Substitutions in a minibinder against HisIE

The target, the histidine biosynthesis bifunctional protein HisIE or a domain of it: MPATALSLPLDEIRYDERGLVPAIVQDYLDGTVLMLAWMNRESLQKTLETGRTWFWSRSRQELWPKGETSGHVQWVKSIRYDCDSDALLLTVEQVGHIACHTGERSCFHRHGAKGESIEPPPADTLSQVYNIVCQRRDFPQLQSYTSSLFTAGDNKILKKLGEETAEVVMACKDDDPEAIASEVADLFYHTLVALAYHRVSLRQVYEQLQLRRR

The starting 91-residue minibinder: MSEFEKYLEELKEAVRKYYRRVKEKEGTLSPEEFKAYLRYSLKNIFDYLFKVLEELGVDADIIEYMKFSVHDMSAEEMKELLEAFREAFGV

Modelled complex:
């Protein structure tokens, strides 16, 4: 990991009364918020120097190199600070895809009135839809259109994908923004079904798109 | 200001718009292109119908199934459905 590519105006960061600044940590591919932790000047400096996240443990009153014991290290891709310079936003590559001590991908995995629902927070809409599509593949529902596509098989799915592509073209030829958005959403949806059928993760697609950024 | 009445008016406008466009394209596209145009037009009308049906509490899975059923229809069946939309909404 390139430890020296990161820079931040350390003297502009506004630490609180205890010398701390909160740091929000996101997945660099899909934007999932993985955790919130605190840094002091020393842990932030070590983060910049090493390229991996170092926090300050409030409970242990010590520096905390994230993932040192578990191996679930967070390689920093970027650091941003807010308009008041009193909060940080880090994008990271999360080794092992586990950020939380509970074994969950994100520390923000509980929701519902009693905290009973366990799922990662929404990263982006496309990832959320992909997860639903995978659920319909793995736990078929009799009245689900998506489940019916998996039952019908690859040829049916690919035919739908070809039809959606033609319909995007027609919406574009009409120069109709609402229709274009609707048809592109339908194309994305059926593309996600094809990915799920072939066991290709959406993260693999995001990796390919990152390669195309220059 | 009722969300149902708002969505119903939007649906009527969508039916009017797509019916007009389909009639303008008829005879100017290849048979396969025209079939794709019918599917695109009907799916977009269904998006407006979805808003109305959701206000009435219709199950989203049923609505999704209806939308994509047009891919299994012949061009003649799709033309009949579009005409039914036009007649039902008085456009």
């Amino acid at each position: 990991m390139p430890a020296t590519a990161l820079s931040l105006p350390l003297d502009e960061i506004r630490y609180d009364e205890r010398g701390l600044v909160p740091a929000i940590v996101q997945d660099y591919l899909d934007g999932t918020v993985l955790m919130l932790a605190w840094m002091n000047r020393e842990s932030l400096q070590k983060t910049l120097e090493t390229g991996r996240t170092w926090f300050w443990s409030r409970s242990r009153q010590e520096l905390w190199p994230k993932g040192e014991t578990s191996g679930h290290v967070q390689w920093v891709k970027s650091i941003r600070y807010d308009c008041d310079s009193d909060a940080l936003l880090l994008t990271v590559e999360q080794v092992g895809h586990i950020a939380c001590h509970t074994g969950e991908r994100s520390c923000f995995h509980r929701h519902g009135a009693k905290g009973e629902s366990i799922e990662p927070p929404p990263a982006d809409t496309l990832s959320q839809v992909y997860n639903i599509v995978c659920q319909r593949r793995d736990f078929p529902q009799l009245q689900s259109y998506t489940s019916s596509l998996f039952t019908a098989g690859d040829n049916k799915i690919l035919k739908k994908l070809g039809e959606e592509t033609a319909e995007v073209v027609m919406a574009c030829k009409d120069d109709d923004p609402e229709a274009i958005a609707s048809e592109v959403a339908d194309l994305f949806y059926h593309t996600l079904v094809a990915l799920a059928y072939h066991r290709v993760s959406l993260r693999q697609v995001y990796e390919q798109l990152q390669l195309r950024r220059r | 200001m009722s969300e149902f009445e708002k969505y119903l008016e939007e649906l009527k406008e969508a039916v009017r718009k797509y019916y007009r466009r389909v009639k303008e394209k008829e005879g100017t596209l290849s048979p396969e292109e025209f079939k794709a145009y019918l599917r695109y037009s009907l799916k977009n009308i269904f998006d407006y119908l979805f808003k109305v049906l959701e206000e009435l509490g219709v199950d989203a899975d049923i609505i999704e199934y209806m939308k994509f059923s047009v891919h299994d229809m012949s061009a003649e069946e799709m033309k009949e459905l579009l005409e039914a939309f036009r007649e039902a909404f008085g456009v």

The site is largely helical and rich in acidic residues. Binder helix 2 lies along target residues E163 to D186, helix 3 reaches from Y145 and K160 to H190, and helix 1 meets D174 and D176. Throughout, residues numbered below 100 are the binder's and higher numbers are the target's. All structures and binding effects here are computed, not measured. Each mutant is made from and compared with the incumbent, the best design so far.

Mutant 1 combines R39Q, Y48H and Y65R. R39 forms a salt bridge with E167, Y48 hydrogen-bonds to E178, and Y65 rests on Y145. Predicted affinity decreases sharply. No reliable binding pose emerges, so the cause is uncertain, though losing a positive charge beside E167 may contribute.

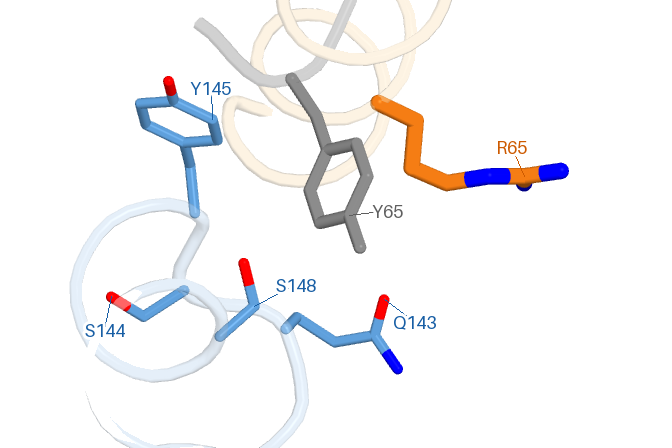
Y65R near Q143, S144, Y145 and S148, overlaid on the incumbent's pose, with the old side chain gray, the new one orange and target residues blue. The close-ups each come from a single predicted structure, whose polar contacts are dashed; the text counts only contacts that most of the models share.

Mutant 2 carries K43E, Y48F and D72E. K43 pairs with E164, E167, E183 and D186, Y48 bonds to E178, and D72 grazes K156 and K160. The mutant comes out far behind in the prediction, with no dependable pose. Placing a negative charge within a cluster of carboxylates is the likeliest problem.

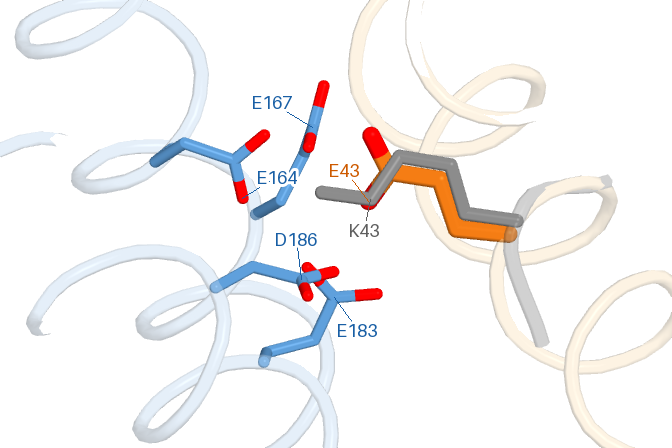
K43E among E164, E167, E183 and D186, overlaid on the incumbent's pose.

Mutant 3 introduces E33A, Y37F and Y65F. E33 brushes M170, Y37 lies against M170 and hydrogen-bonds to D174, and Y65 contacts Y145. The set is predicted to weaken binding greatly, and the model cannot place the binder with confidence. Phenylalanine lacks the hydroxyl for the D174 bond, which is one possible cause.

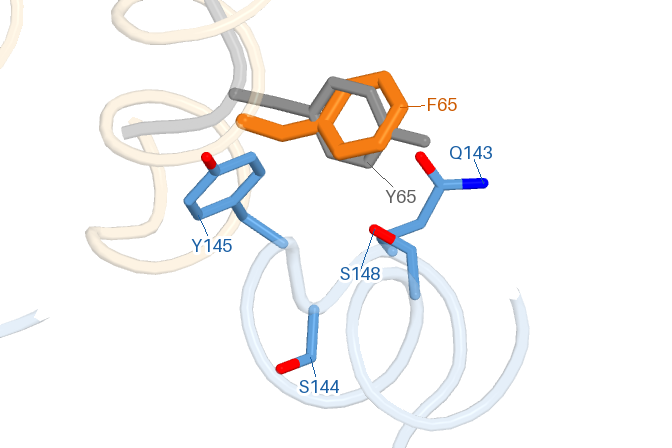
Y65F beside Q143, S144, Y145 and S148.

Mutant 4 pairs Y40W with K43R. Y40 nestles among E167, M170, A171, A179 and E183 and hydrogen-bonds to D174, while K43 occupies the neighboring acidic cluster. The modelled interaction gets much weaker, and the pose is uncertain. Aromatic character and charge are both preserved, so the larger side chains may simply fit poorly.

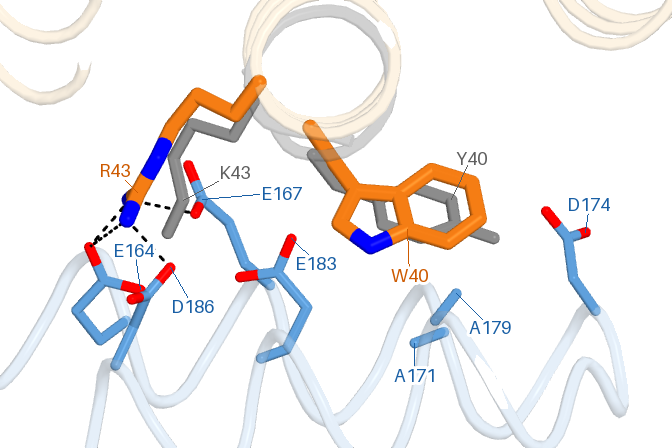
Y40W and K43R with E164, E167, A171, D174, A179, E183 and D186.

Mutant 5 makes Y65R and H71R in helix 3. Y65 touches Y145, while H71 lies against K160 and hydrogen-bonds to E163, E164 and E167. The pair is expected to hurt badly, and no trustworthy pose is found. Y65R also appears in mutant 1, which casts suspicion on it, but arginine at 71 could be repelled by K160.

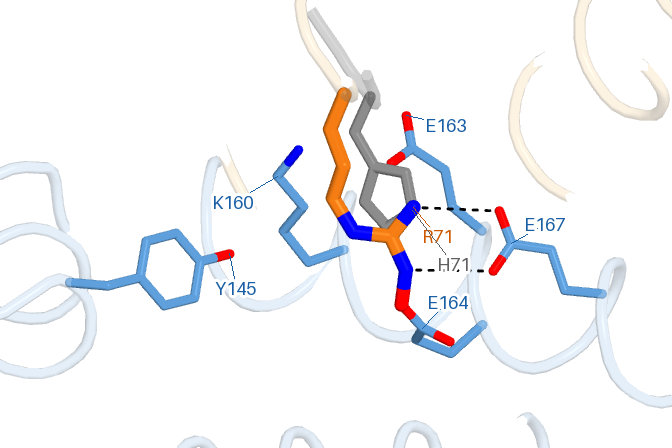
H71R with Y145, K160, E163, E164 and E167.

Mutant 6 combines N44Q, F50G and E54A. N44 touches A179 and hydrogen-bonds to E183, whereas F50 and E54 have no lasting target contact. Predicted affinity increases, and this mutant becomes the incumbent. Q44 keeps those contacts and adds a hydrogen bond to S182. Elsewhere A36 meets M170 and D61 meets S144, while H71 loses its bond to E163. The longer amide may reach better, although indirect effects of G50 and A54 cannot be excluded.

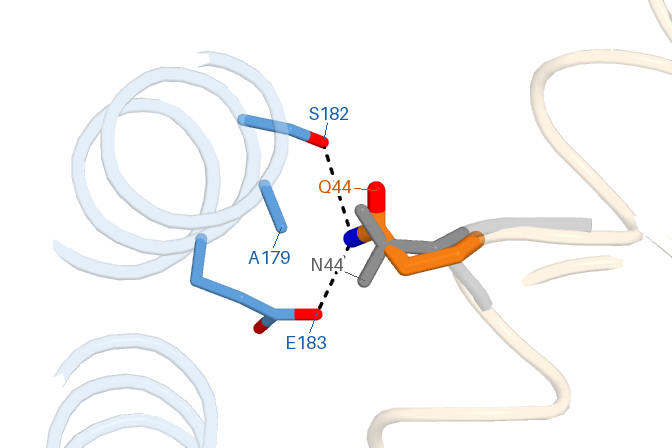
N44Q beside A179, S182 and E183.

Mutant 7 carries D59S and E64M. D59, in a loop, skims Q143, and E64 lies on Y145. The modelled interaction gets stronger, and both substitutions are carried forward in the new incumbent. M64 contacts Y189 as well as Y145, S59 stays clear of the target, and H71 gains a hydrogen bond to K160. Methionine probably suits the aromatic rings better than a carboxylate does, though both substitutions also remove negative charge near an acidic site.

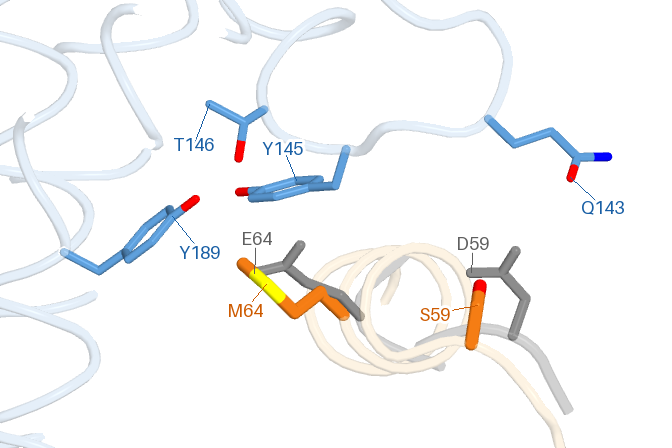
E64M and D59S with Q143, Y145, T146 and Y189.

Mutant 8 introduces K25N, D47N and Y48H. K25 is at the fringe of D174, D47 hydrogen-bonds to S182, and Y48 to E178. Predicted affinity is essentially unchanged, so the incumbent stays. N47 keeps the S182 bond, N25 is out of contact, and H48 only grazes E178, suggesting that the tyrosine's bond adds little.

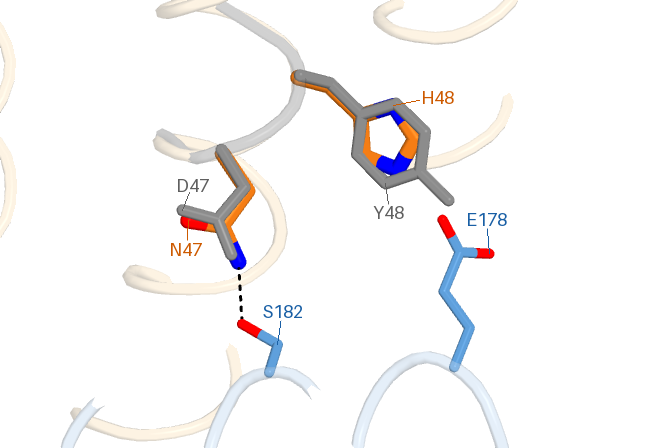
D47N and Y48H with E178 and S182.

Mutant 9 pairs D47N with Y65F. D47 bonds to S182, and Y65 now covers S144, Y145 and S148. The mutant comes out level in the prediction and is not kept. N47 again bonds to S182, while F65 holds the same surface and reaches Q143. The ring apparently suffices here, which points toward Y37F or E33A as the trouble in mutant 3.

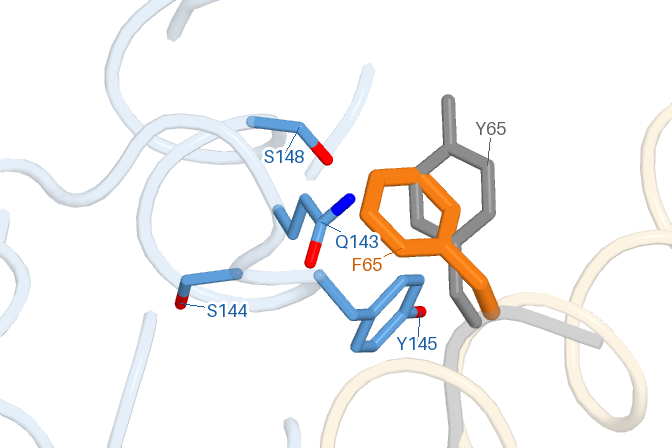
Y65F against Q143, S144, Y145 and S148.

Mutant 10 makes E24A, Y48H and Y65F. E24 has no persistent target contact, Y48 bonds to E178, and Y65 sits on S144, Y145 and S148. The set is expected neither to help nor to hurt, and the incumbent stands. F65 preserves the packing, while H48 leaves E178 altogether, further evidence that this bond is dispensable.

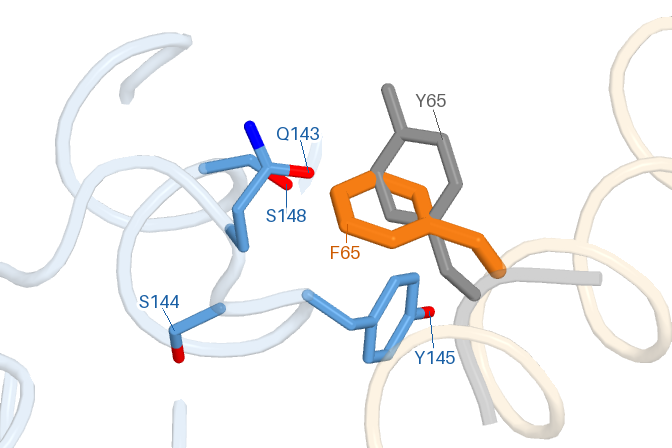
Y65F with Q143, S144, Y145 and S148.

Mutant 11 combines Y40F, Q44V and H71R. Y40 hydrogen-bonds to D174, Q44 to E183, and H71 to K160, E164 and E167. Predicted affinity decreases steeply. F40 keeps most of its packing but loses D174, and V44 makes only faint contact. R71 forms salt bridges with E163, E164 and E167 but brings its charge close to K160, and D47 approaches the like-charged D186. The new salt bridges seem not to offset the lost bonds and added repulsion.

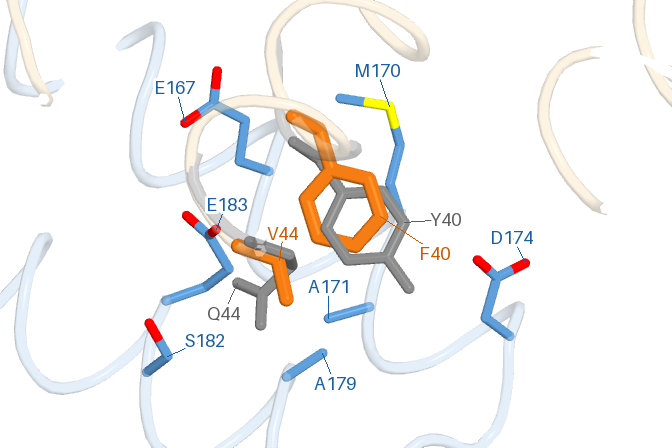
Y40F and Q44V with E167, M170, A171, D174, A179, S182 and E183.

Mutant 12 carries Y18F, D47N and A60K. Y18 lightly touches D176 and A179, D47 bonds to S182, and A60 is out of contact. The modelled interaction stays about the same, and nothing is carried forward. F18 still grazes D176 and K60 finds no partner. N47 retains the S182 bond, which evidently needs no charge.

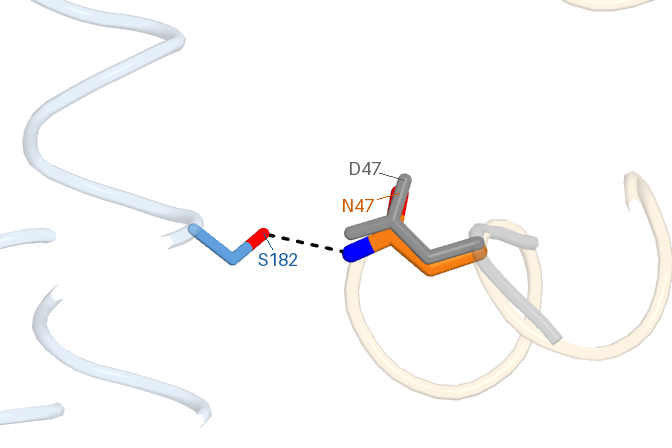
D47N beside S182.

Mutant 13 introduces R39N, Y40F and D61S. R39 forms a salt bridge with E167, Y40 bonds to D174, and D61 pairs with R136. The mutant falls far behind in the prediction. Both salt bridges disappear, although S61 bonds to the Q143 backbone. As in mutant 11, F40 loses D174 and D47 nears D186, hinting that the Y40 hydroxyl helps hold helix 2 in position.

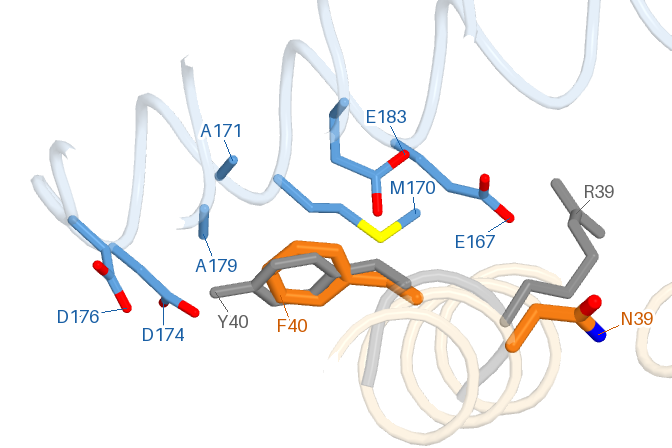
Y40F and R39N with E167, M170, A171, D174, D176, A179 and E183.

Mutant 14 makes R39I, D47E and M64D. R39 lies along E163 and pairs with E167, D47 bonds to S182, and M64 spans Y145 and Y189. These substitutions are predicted to weaken binding substantially. I39 touches E167 without a salt bridge, E47 trades the S182 bond for proximity to D186, and D64 loses Y189. Each change plausibly costs something, and together they make the binder more negative against an acidic surface.

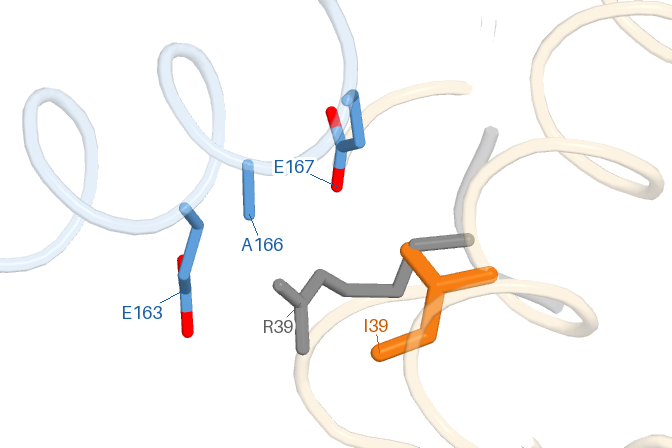
R39I with E163, A166 and E167.

Mutant 15 pairs Y40Q with H71Q. Y40 fills the space from E167 to E183, and H71 links K160, E164 and E167. The modelled interaction gets far weaker. Q40 retains only A171 and E183, and Q71 bonds to K160 and E164 but not E167. K17 also loses D176 and Y37 loses M170, so removing the ring at 40 may loosen its surroundings.

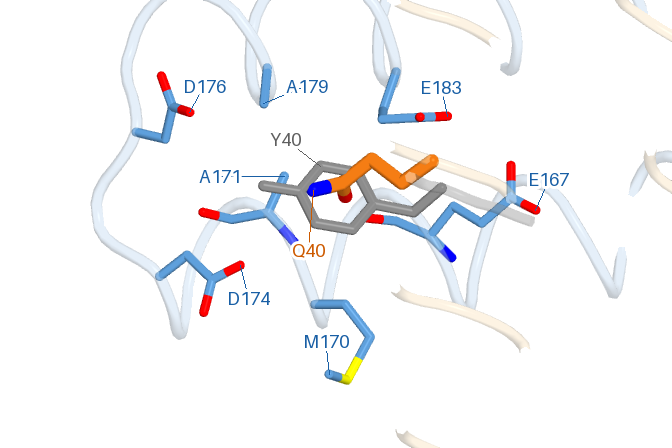
Y40Q with E167, M170, A171, D174, D176, A179 and E183.

Mutant 16 carries Y65F and A75T. Y65 rests on S144, Y145 and S148, while A75, in helix 4, has no stable target contact. Predicted affinity holds steady, and the incumbent remains. F65 again covers that patch plus Q143, and T75 stays off the target, consistent with a neutral exchange.

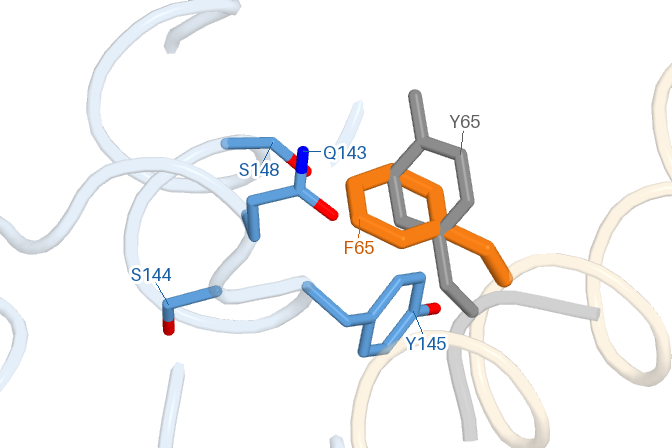
Y65F near Q143, S144, Y145 and S148.

Mutant 17 combines Y37E, Y65L and H71N. Y37 contacts M170 and bonds to D174, Y65 covers the Y145 patch, and H71 bonds to K160, E164 and E167. The combination is expected to hurt severely, and no credible pose results. A carboxylate beside D174 may be repelled, but the loss of the rings at 65 and 71 could matter as much.

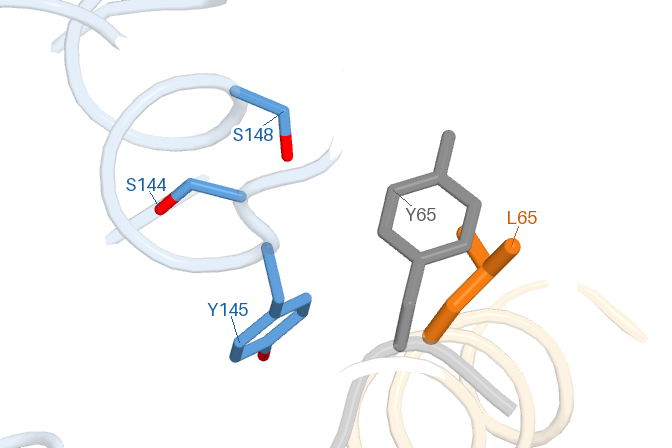
Y65L near S144, Y145 and S148, overlaid on the incumbent's pose.

The best design is mutant 7, which carries N44Q, F50G, E54A, D59S and E64M. It has a confidently modelled interface and comes out far ahead of the start in the prediction.

Final sequence: MSEFEKYLEELKEAVRKYYRRVKEKEGTLSPEEFKAYLRYSLKQIFDYLGKVLAELGVSADIIMYMKFSVHDMSAEEMKELLEAFREAFGV

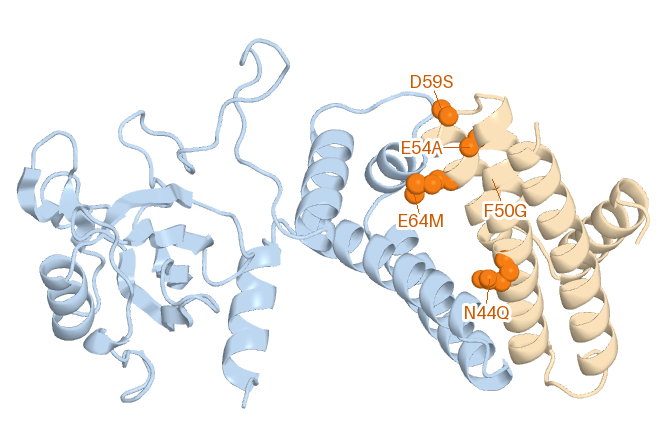
The final complex, with the target pale blue, the binder pale orange and side chains that differ from the start as orange spheres.

The predictions favor a binder that meets the target's acidic face with positive charges and hydrogen-bond donors. That means R39 at E167, K43 in the carboxylate cluster, tyrosines at 37 and 40 to pack against M170 and bond to D174, and histidine at 71 between K160 and the glutamates. Every mutant altering one of these falls far behind in the prediction, though always alongside other substitutions. K17, R21 and K67 add salt bridges and F68 packs between Y145 and H190, but these are never varied.

The two predicted gains come with glutamine at 44, reaching E183, and nonpolar methionine at 64, against Y145 and Y189, although neither is tested alone. Position 65 accepts tyrosine or phenylalanine, 47 aspartate or asparagine, and 48 tyrosine or histidine. The predictions argue against new acidic side chains at 37, 43, 47 or 64, against added bulk at 40 and 43, and against giving up the Y40 hydroxyl or the ring at 65.